# Side-chain changes in a nanobody against an antitoxin

The target was a protein described as an antitoxin, possibly a single domain of it. Its site was a largely helical surface mixing hydrophobic and charged side chains, bordered by strand residues. The binder was a 117-residue nanobody, numbered sequentially rather than by an antibody scheme.

Target sequence: MKTVPLSEAKDKLSSLVDEADKTHEIIQITRHGHPSAVLMSADDLESLQETIHWLSQPSIREDLEQAKRDIAENNTVSGEDLRREFGLPPR

Starting nanobody: EVQLVESGGGLVQTGGSLRLSCTASGSISIFEGMGWYRQVPGTQYELVAGIYFGVFTNYEDSVKGRFTISRDNAKNTLYLQMNSLKPEDTGMYYCAGLDLSTRKFSWGQGTQVTVSS

Predicted starting complex, target first:
Amino acid sequence: MKTVPLSEAKDKLSSLVDEADKTHEIIQITRHGHPSAVLMSADDLESLQETIHWLSQPSIREDLEQAKRDIAENNTVSGEDLRREFGLPPR
Amino acid sequence: EVQLVESGGGLVQTGGSLRLSCTASGSISIFEGMGWYRQVPGTQYELVAGIYFGVFTNYEDSVKGRFTISRDNAKNTLYLQMNSLKPEDTGMYYCAGLDLSTRKFSWGQGTQVTVSS
């Protein structure tokens, strides 16, 4: 995580957005030394939300162990199938 | 394939502290999310603490203010600092990492934490 004061963020916003988008850097913006906001790419925010969802599922270890065994036996489990197994739309 | 190995569990009295470690066989930067889960036998696994993109954290309500998740990229190690332990914290603790690009979890073998009255 990179930290910049608000005044620098105002001066360099375009380059900071470019850095977040291209390098997946998360940029913390401070006011008077206090964290106040975070700049991250929109894609990384979506990935964060998905990651939190997957880690928070009850019985996630048992479901993933089954999916792992299925893959090892040349059974294919796609991302859509895993979403359905864990109760994500469109299941 | 990144392997995870937990350590630091043990027997401790109520009010005590433990620090769990989870050492990876490779870089932990491949994981968009890592977490600590616990299980009391006969129950489901519960996510105790998560760390996402190495910087965002969340905690199960009963451990907020007592437990701290952190990571050390140089050592490829995830930590759980557990303070003010209660008998209710007794269980098997597991480290996990999610590689979102492959949708695969890596899991450790677990380390036992026992908190006596």

All structures and outcomes here were computed, and none was confirmed by experiment. Each mutant was built from, and compared with, the incumbent, meaning the leading design at that point. Substitutions always refer to the binder.

## 1. p.Phe53Ala

The calculation disfavored p.Phe53Ala, and the starting design remained the incumbent. In CDR2, Phe53 had rested against target Ile26, Asp44, Ser47 and Leu48. The mutant could not be placed reliably, plausibly because a methyl group left that space underfilled.

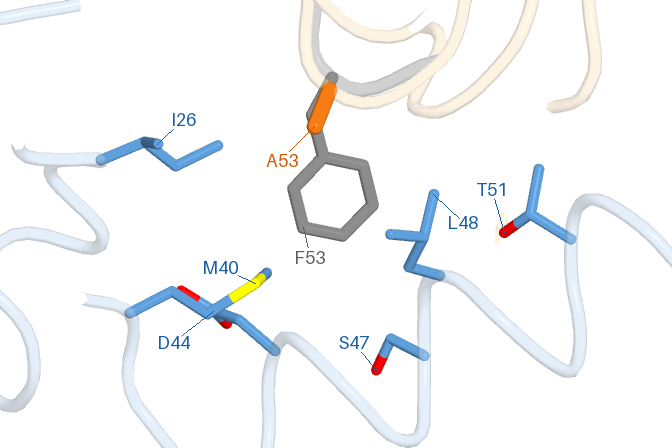
The p.Phe53Ala mutant is overlaid on the earlier pose near target Ile26, Asp44 and Leu48, with the old side chain gray, the new orange and target residues blue. Throughout, dashed lines are the polar contacts of just the one model drawn; the text follows the consensus of the predictions, so the two can differ.

## 2. p.Glu32Asn/p.Lys104Thr

The pair p.Glu32Asn/p.Lys104Thr gave a predicted gain and became the incumbent. In CDR1, Glu32 had only grazed target Thr51, whereas the shorter, neutral Asn32 settled against it. CDR3 position 104 made no persistent contact with either side chain, and binder Arg103 lost its packing against target Trp54. This comparison alone could not divide the credit.

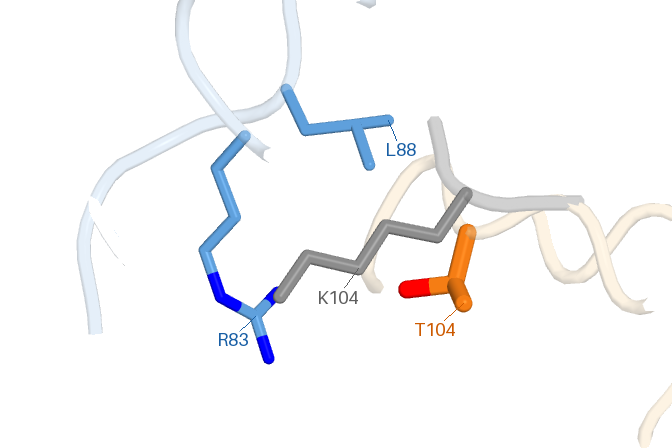
The p.Lys104Thr substitution is shown with target Arg83 and Leu88, the old binder overlaid on the new pose.

## 3. p.Tyr52Leu

With p.Tyr52Leu, predicted binding was much weaker, and the incumbent stood. The CDR2 ring of Tyr52 had spanned target Leu48, Thr51, Ile52 and Leu55. The mutant's placement was uncertain, suggesting that hydrophobicity alone could not replace tyrosine's shape or chemistry.

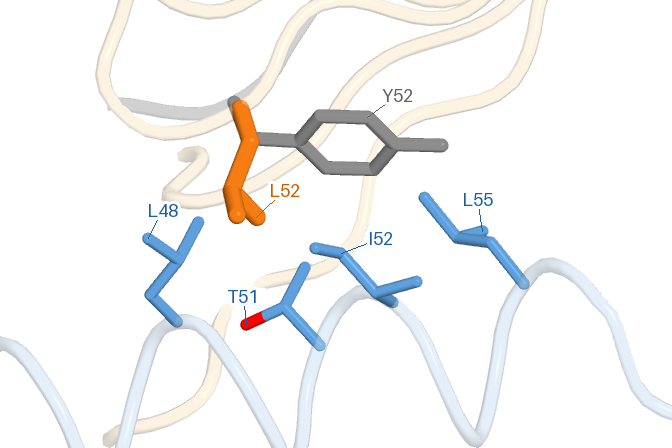
The p.Tyr52Leu mutant is overlaid on the earlier pose beside target Leu48, Thr51, Ile52 and Leu55.

## 4. p.Phe56Trp

The substitution p.Phe56Trp was predicted to weaken binding and was dropped. Phe56, in CDR2, had lain against target Ile26, Met40 and Leu48. Tryptophan kept these partners and added target Val38, so the contacts did not explain the loss. Touching more of the target did not guarantee a better fit.

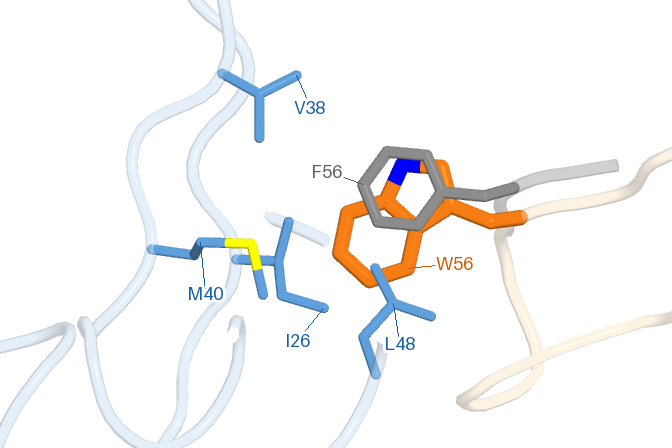
The p.Phe56Trp substitution is shown among target Ile26, Val38, Met40 and Leu48.

## 5. p.Tyr52Phe/p.Thr104Glu

A large predicted loss followed p.Tyr52Phe/p.Thr104Glu, leaving the incumbent unchanged. Phenylalanine removed the hydroxyl from the ring covering target Leu48, Thr51, Ile52 and Leu55, while glutamate added charge at a position without lasting contacts. No dependable complex emerged, and either substitution could have been responsible.

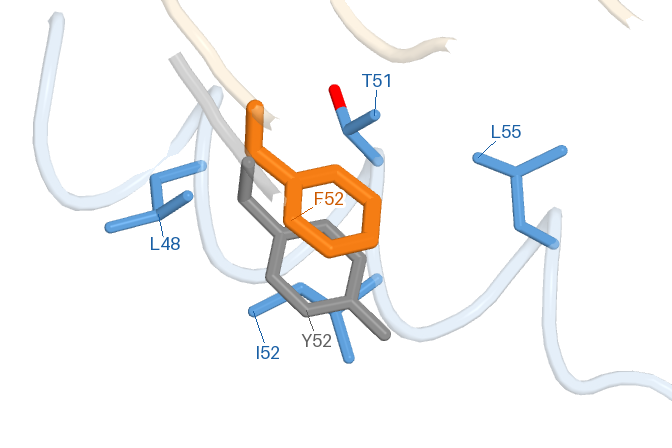
The p.Tyr52Phe substitution is shown against target Leu48, Thr51, Ile52 and Leu55.

## 6. p.Met34Tyr/p.Arg103Val

The mutant p.Met34Tyr/p.Arg103Val was expected to be a much weaker binder and was discarded. Met34, in CDR1, had brushed target Leu55, and Arg103, in CDR3, had formed a salt bridge with target Glu50. The new binding mode was unresolved. Valine could not supply that charge pair, but the bulkier Tyr34 might also have disturbed the nanobody.

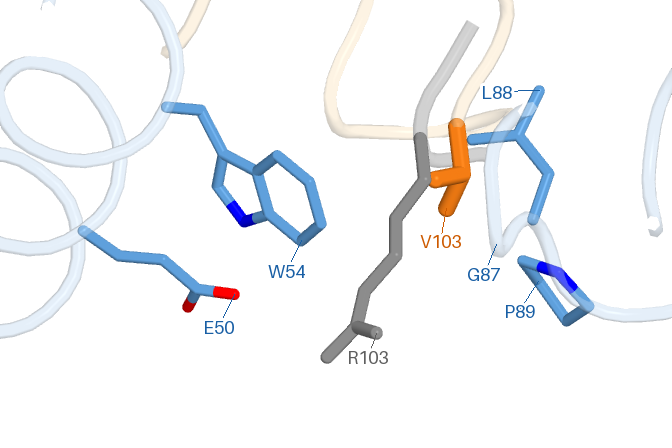
The p.Arg103Val substitution is overlaid on the earlier pose near target Glu50 and Trp54.

## 7. p.Gly33Tyr/p.Thr104Ser

Predicted binding was weaker with p.Gly33Tyr/p.Thr104Ser, so neither substitution was kept. Gly33, in CDR1, had lightly touched target Thr51 and Leu55, while Thr104 had no regular partner. The mutant found no reliable placement. A ring might have crowded the space beside the helix, although the serine's effect was not separated.

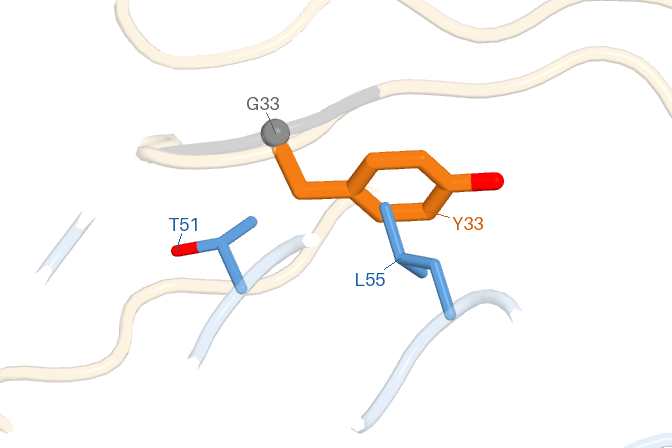
The p.Gly33Tyr substitution is overlaid on the earlier pose beside target Thr51 and Leu55.

## 8. p.Phe53Ile/p.Thr102Val

The combination p.Phe53Ile/p.Thr102Val was disfavored by the calculation and set aside. Ile53 retained target Ile26 but lost phenylalanine's contacts with target Asp44, Ser47 and Leu48. CDR3 position 102 stayed disengaged. Isoleucine's branching next to the backbone may have limited its reach, though Val102 could have contributed indirectly.

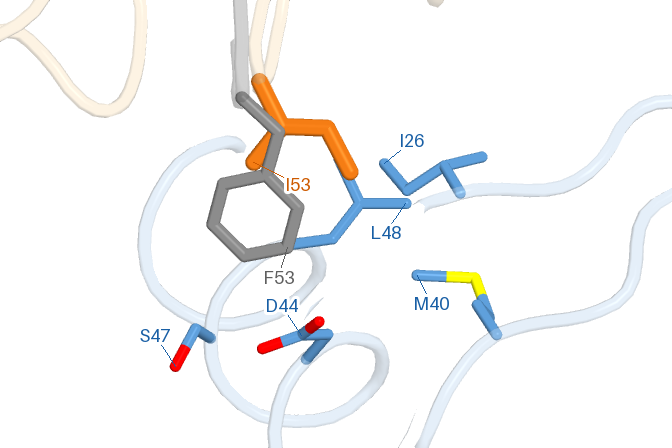
The p.Phe53Ile substitution is shown with target Ile26, Asp44, Ser47 and Leu48.

## 9. p.Phe56Leu

Introducing p.Phe56Leu brought a predicted loss, and the incumbent stayed. Phenylalanine had covered target Ile26, Met40 and Leu48, whereas the leucine mutant had no trustworthy placement. Together with the tryptophan result, this suggested a patch sensitive to side-chain size and shape.

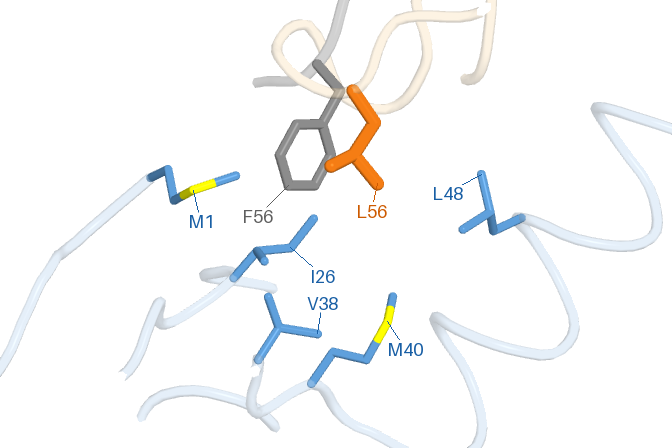
The p.Phe56Leu substitution is shown near target Ile26, Val38, Met40 and Leu48.

## 10. p.Phe53Leu

The substitution p.Phe53Leu was predicted to strengthen binding and was carried forward in a new incumbent. Leucine kept target Ile26, Asp44 and Leu48, giving up only target Ser47. An aromatic ring was therefore unnecessary here. Leucine plausibly fitted more comfortably than phenylalanine while offering reach that alanine and isoleucine lacked.

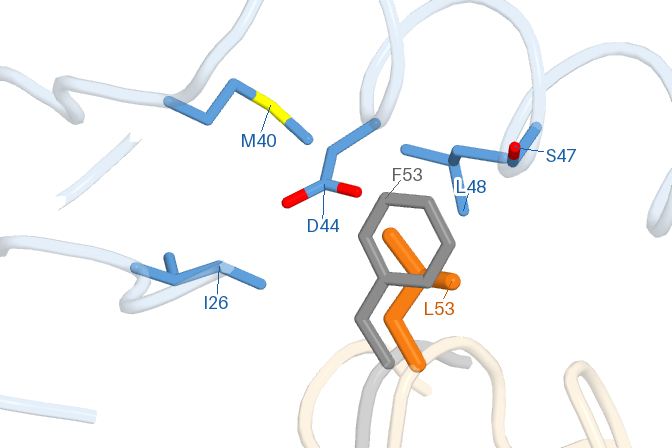
The p.Phe53Leu substitution is shown with target Ile26, Asp44, Ser47 and Leu48.

## 11. p.Phe105Tyr

The mutant p.Phe105Tyr was expected to be a weaker binder and was not retained. Tyr105, in CDR3, preserved phenylalanine's packing against target Trp54, Leu55 and Ile60 and added a hydrogen bond to the Trp54 backbone. The binder also moved, bringing framework Tyr94 against target Leu64. These additions did not explain the loss, though burying a hydroxyl can cost more than its hydrogen bond repays.

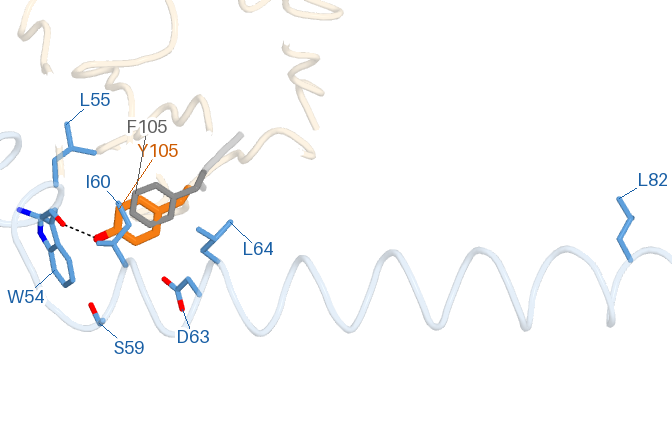
The p.Phe105Tyr substitution is shown with target Trp54, Leu55, Ile60 and Leu64.

## 12. p.Phe56Tyr

The calculation strongly disfavored p.Phe56Tyr, and the incumbent held. Phe56 had sat among target Ile26, Met40 and Leu48, but the mutant could not be positioned with confidence. That nonpolar patch probably offered the added hydroxyl neither room nor a partner.

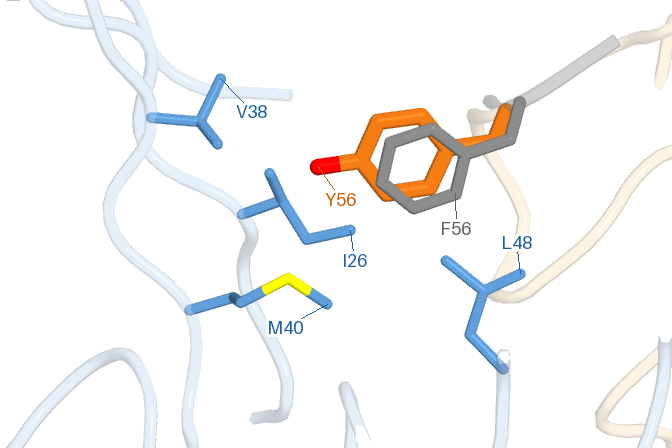
The p.Phe56Tyr substitution is shown among target Ile26, Val38, Met40 and Leu48.

## 13. p.Asn32Glu

The reversion p.Asn32Glu produced a large predicted loss, so asparagine stayed. Packing against target Thr51 dwindled to a glancing touch. This mutant isolated position 32 and supported its role in the earlier paired gain. A compact, neutral amide apparently suited this spot better than a longer carboxylate, which is costly to shield from water.

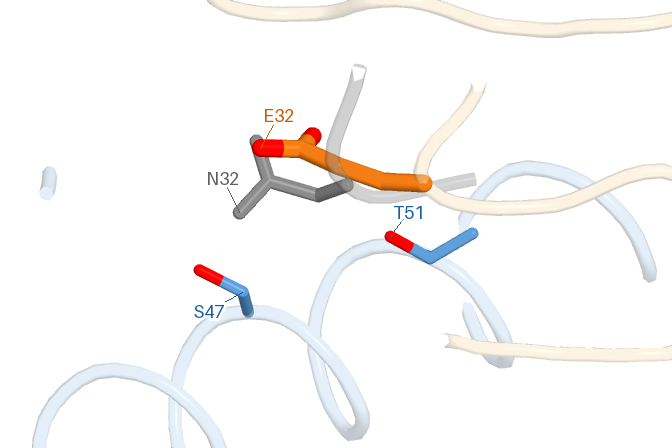
The p.Asn32Glu substitution is shown beside target Ser47 and Thr51.

## 14. p.Leu98Asn

The substitution p.Leu98Asn was predicted to weaken binding greatly and was rejected. In CDR3, Leu98 had nestled against target Thr51, Trp54 and Leu55. With asparagine, no convincing complex formed, probably because a polar amide was a poor match for this mostly hydrophobic face.

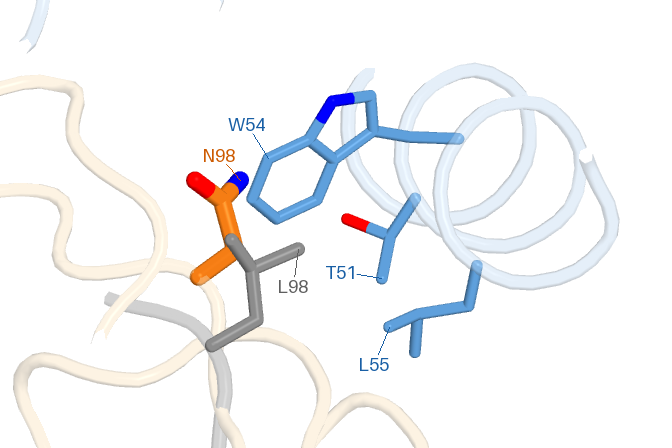
The p.Leu98Asn substitution is shown against target Thr51, Trp54 and Leu55.

## 15. p.Val55Ile/p.Thr104Ile

Predicted binding was far weaker for p.Val55Ile/p.Thr104Ile, and the incumbent remained. In CDR2, Ile55 kept valine's contact with target Met1 and also reached target Ile26. Position 104 still had no stable partner, but neighboring Arg103 lost its salt bridge to target Glu50. That break may have contributed, although it could not be assigned to either substitution.

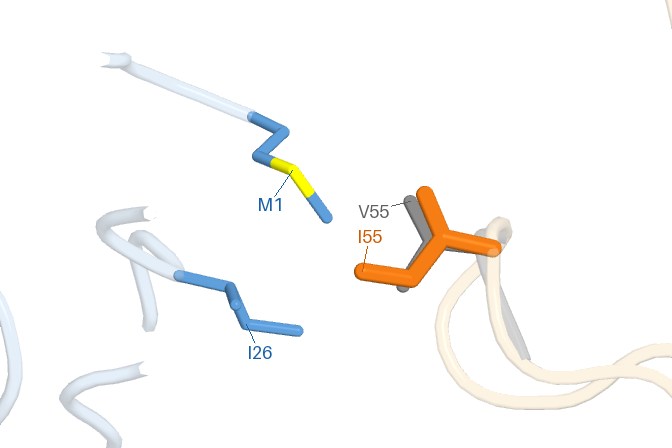
The p.Val55Ile substitution is shown with target Met1 and Ile26, the old binder overlaid on the new pose.

## 16. p.Gly33Arg/p.Thr104Arg

The pair p.Gly33Arg/p.Thr104Arg was heavily disfavored by the calculation and was dropped. Long, charged side chains replaced the glycine skimming target Thr51 and Leu55 and the unengaged threonine, and the placement became uncertain. Crowding at position 33 would fit the tyrosine result too, but position 104 had changed in both mutants.

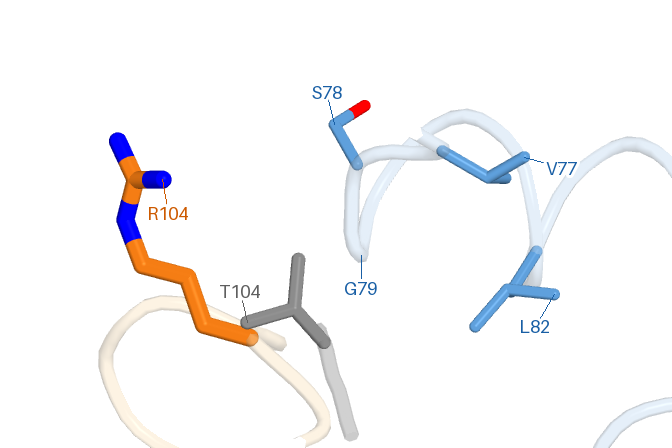
The p.Thr104Arg substitution is overlaid on the earlier pose near target Val77, Ser78, Gly79 and Leu82.

## 17. p.Leu100Gln

A predicted loss accompanied p.Leu100Gln, leaving the incumbent in place. Leu100, in CDR3, had leaned on target Ser47 and Glu50, whereas glutamine only brushed Ser47. Binder Leu53 lost target Ile26, while binder Val55 gained it and binder Phe105 reached target Leu64. Even beside polar residues, leucine's nonpolar surface seemed to pack better.

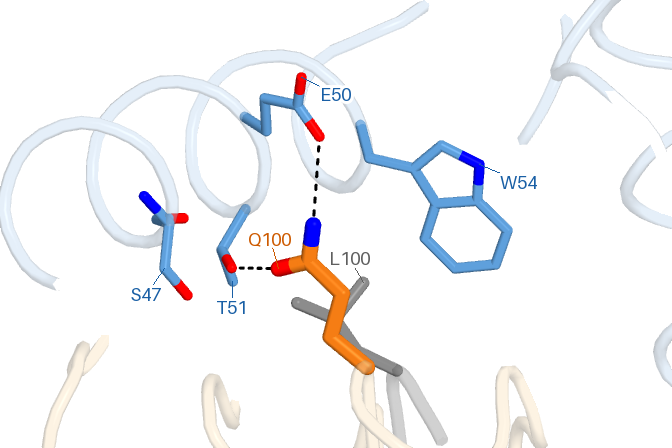
The p.Leu100Gln substitution is shown near target Ser47, Glu50, Thr51 and Trp54.

## 18. p.Phe56Leu/p.Leu98Tyr

The mutant p.Phe56Leu/p.Leu98Tyr was expected to be a far weaker binder and was discarded. It altered both the ring against target Ile26, Met40 and Leu48 and the leucine against target Thr51, Trp54 and Leu55, leaving no reliable binding mode. Leu56 had already been disfavored in an earlier background, so tyrosine's own effect remained unclear.

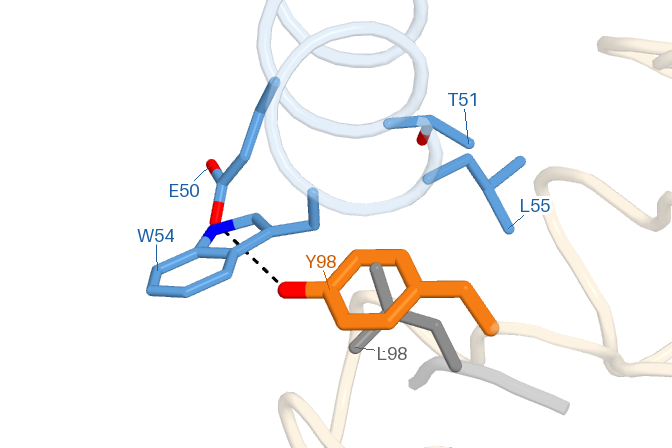
The p.Leu98Tyr substitution is shown with target Glu50, Thr51, Trp54 and Leu55.

## 19. p.Asn58Ser/p.Leu98Phe

The calculation favored p.Asn58Ser/p.Leu98Phe, which became the incumbent. Phe98 kept leucine's partners, target Thr51, Trp54 and Leu55, while CDR2 position 58 made no sustained contact before or after. The binder repositioned: framework Tyr45 gained a hydrogen bond to target Lys68, and framework Tyr94 met target Leu64 and Lys68. A broader nonpolar ring may have encouraged this seating, but neither substitution was tested alone.

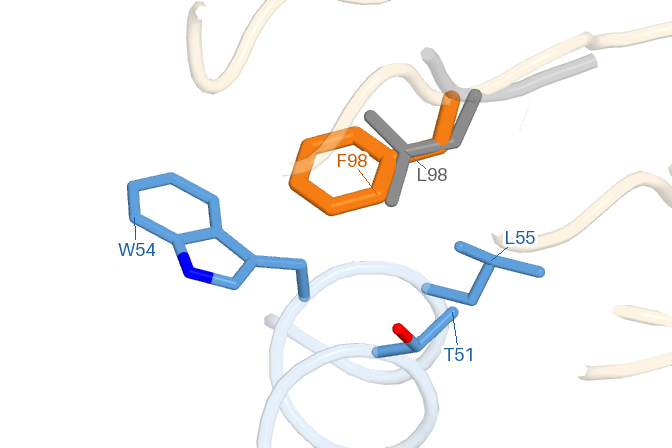
The p.Leu98Phe substitution is shown against target Thr51, Trp54 and Leu55.

## The final design and the target's preferences

The best design overall carried p.Glu32Asn/p.Phe53Leu/p.Asn58Ser/p.Leu98Phe/p.Lys104Thr. Its predicted binding was much stronger than the starting design's, with moderate confidence in the modelled interface.

Final nanobody: EVQLVESGGGLVQTGGSLRLSCTASGSISIFNGMGWYRQVPGTQYELVAGIYLGVFTSYEDSVKGRFTISRDNAKNTLYLQMNSLKPEDTGMYYCAGFDLSTRTFSWGQGTQVTVSS

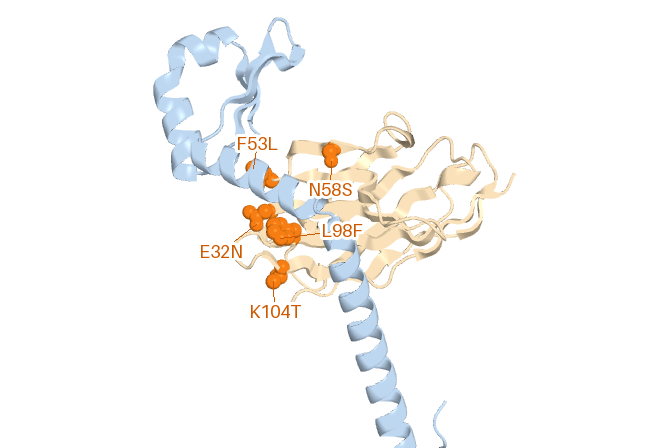
The whole final complex is shown with the target pale blue, the binder pale orange and side chains differing from the start as orange spheres.

The predictions favored closely fitted hydrophobic side chains. In CDR2, these were Tyr52 across target Leu48, Thr51, Ile52 and Leu55, Leu53 between target Ile26, Asp44 and Leu48, and Phe56 on the patch around target Met40. In CDR3, they were Phe98 and Phe105 against target Trp54 and Leu55, and Leu100 beside target Ser47 and Glu50. CDR1 did best with neutral Asn32 against target Thr51.

Binder framework residues Tyr37, Tyr45, Leu47, Tyr94, Trp107 and Gln109 extended the interface from target Leu55 to Ile71, though none was varied. Binder Arg103 ended against target Trp54 without its salt bridge, so that charge pair appeared dispensable.

The calculations argued against added hydroxyls at binder positions 56 and 105, polar amides at 98 and 100, glutamate at 32, alanine at 53, leucine at 52 or 56, tryptophan at 56 and, less certainly, bulk at 33. Extra contacts alone did not ensure a predicted gain, and the shape and polarity of each side chain appeared to matter more.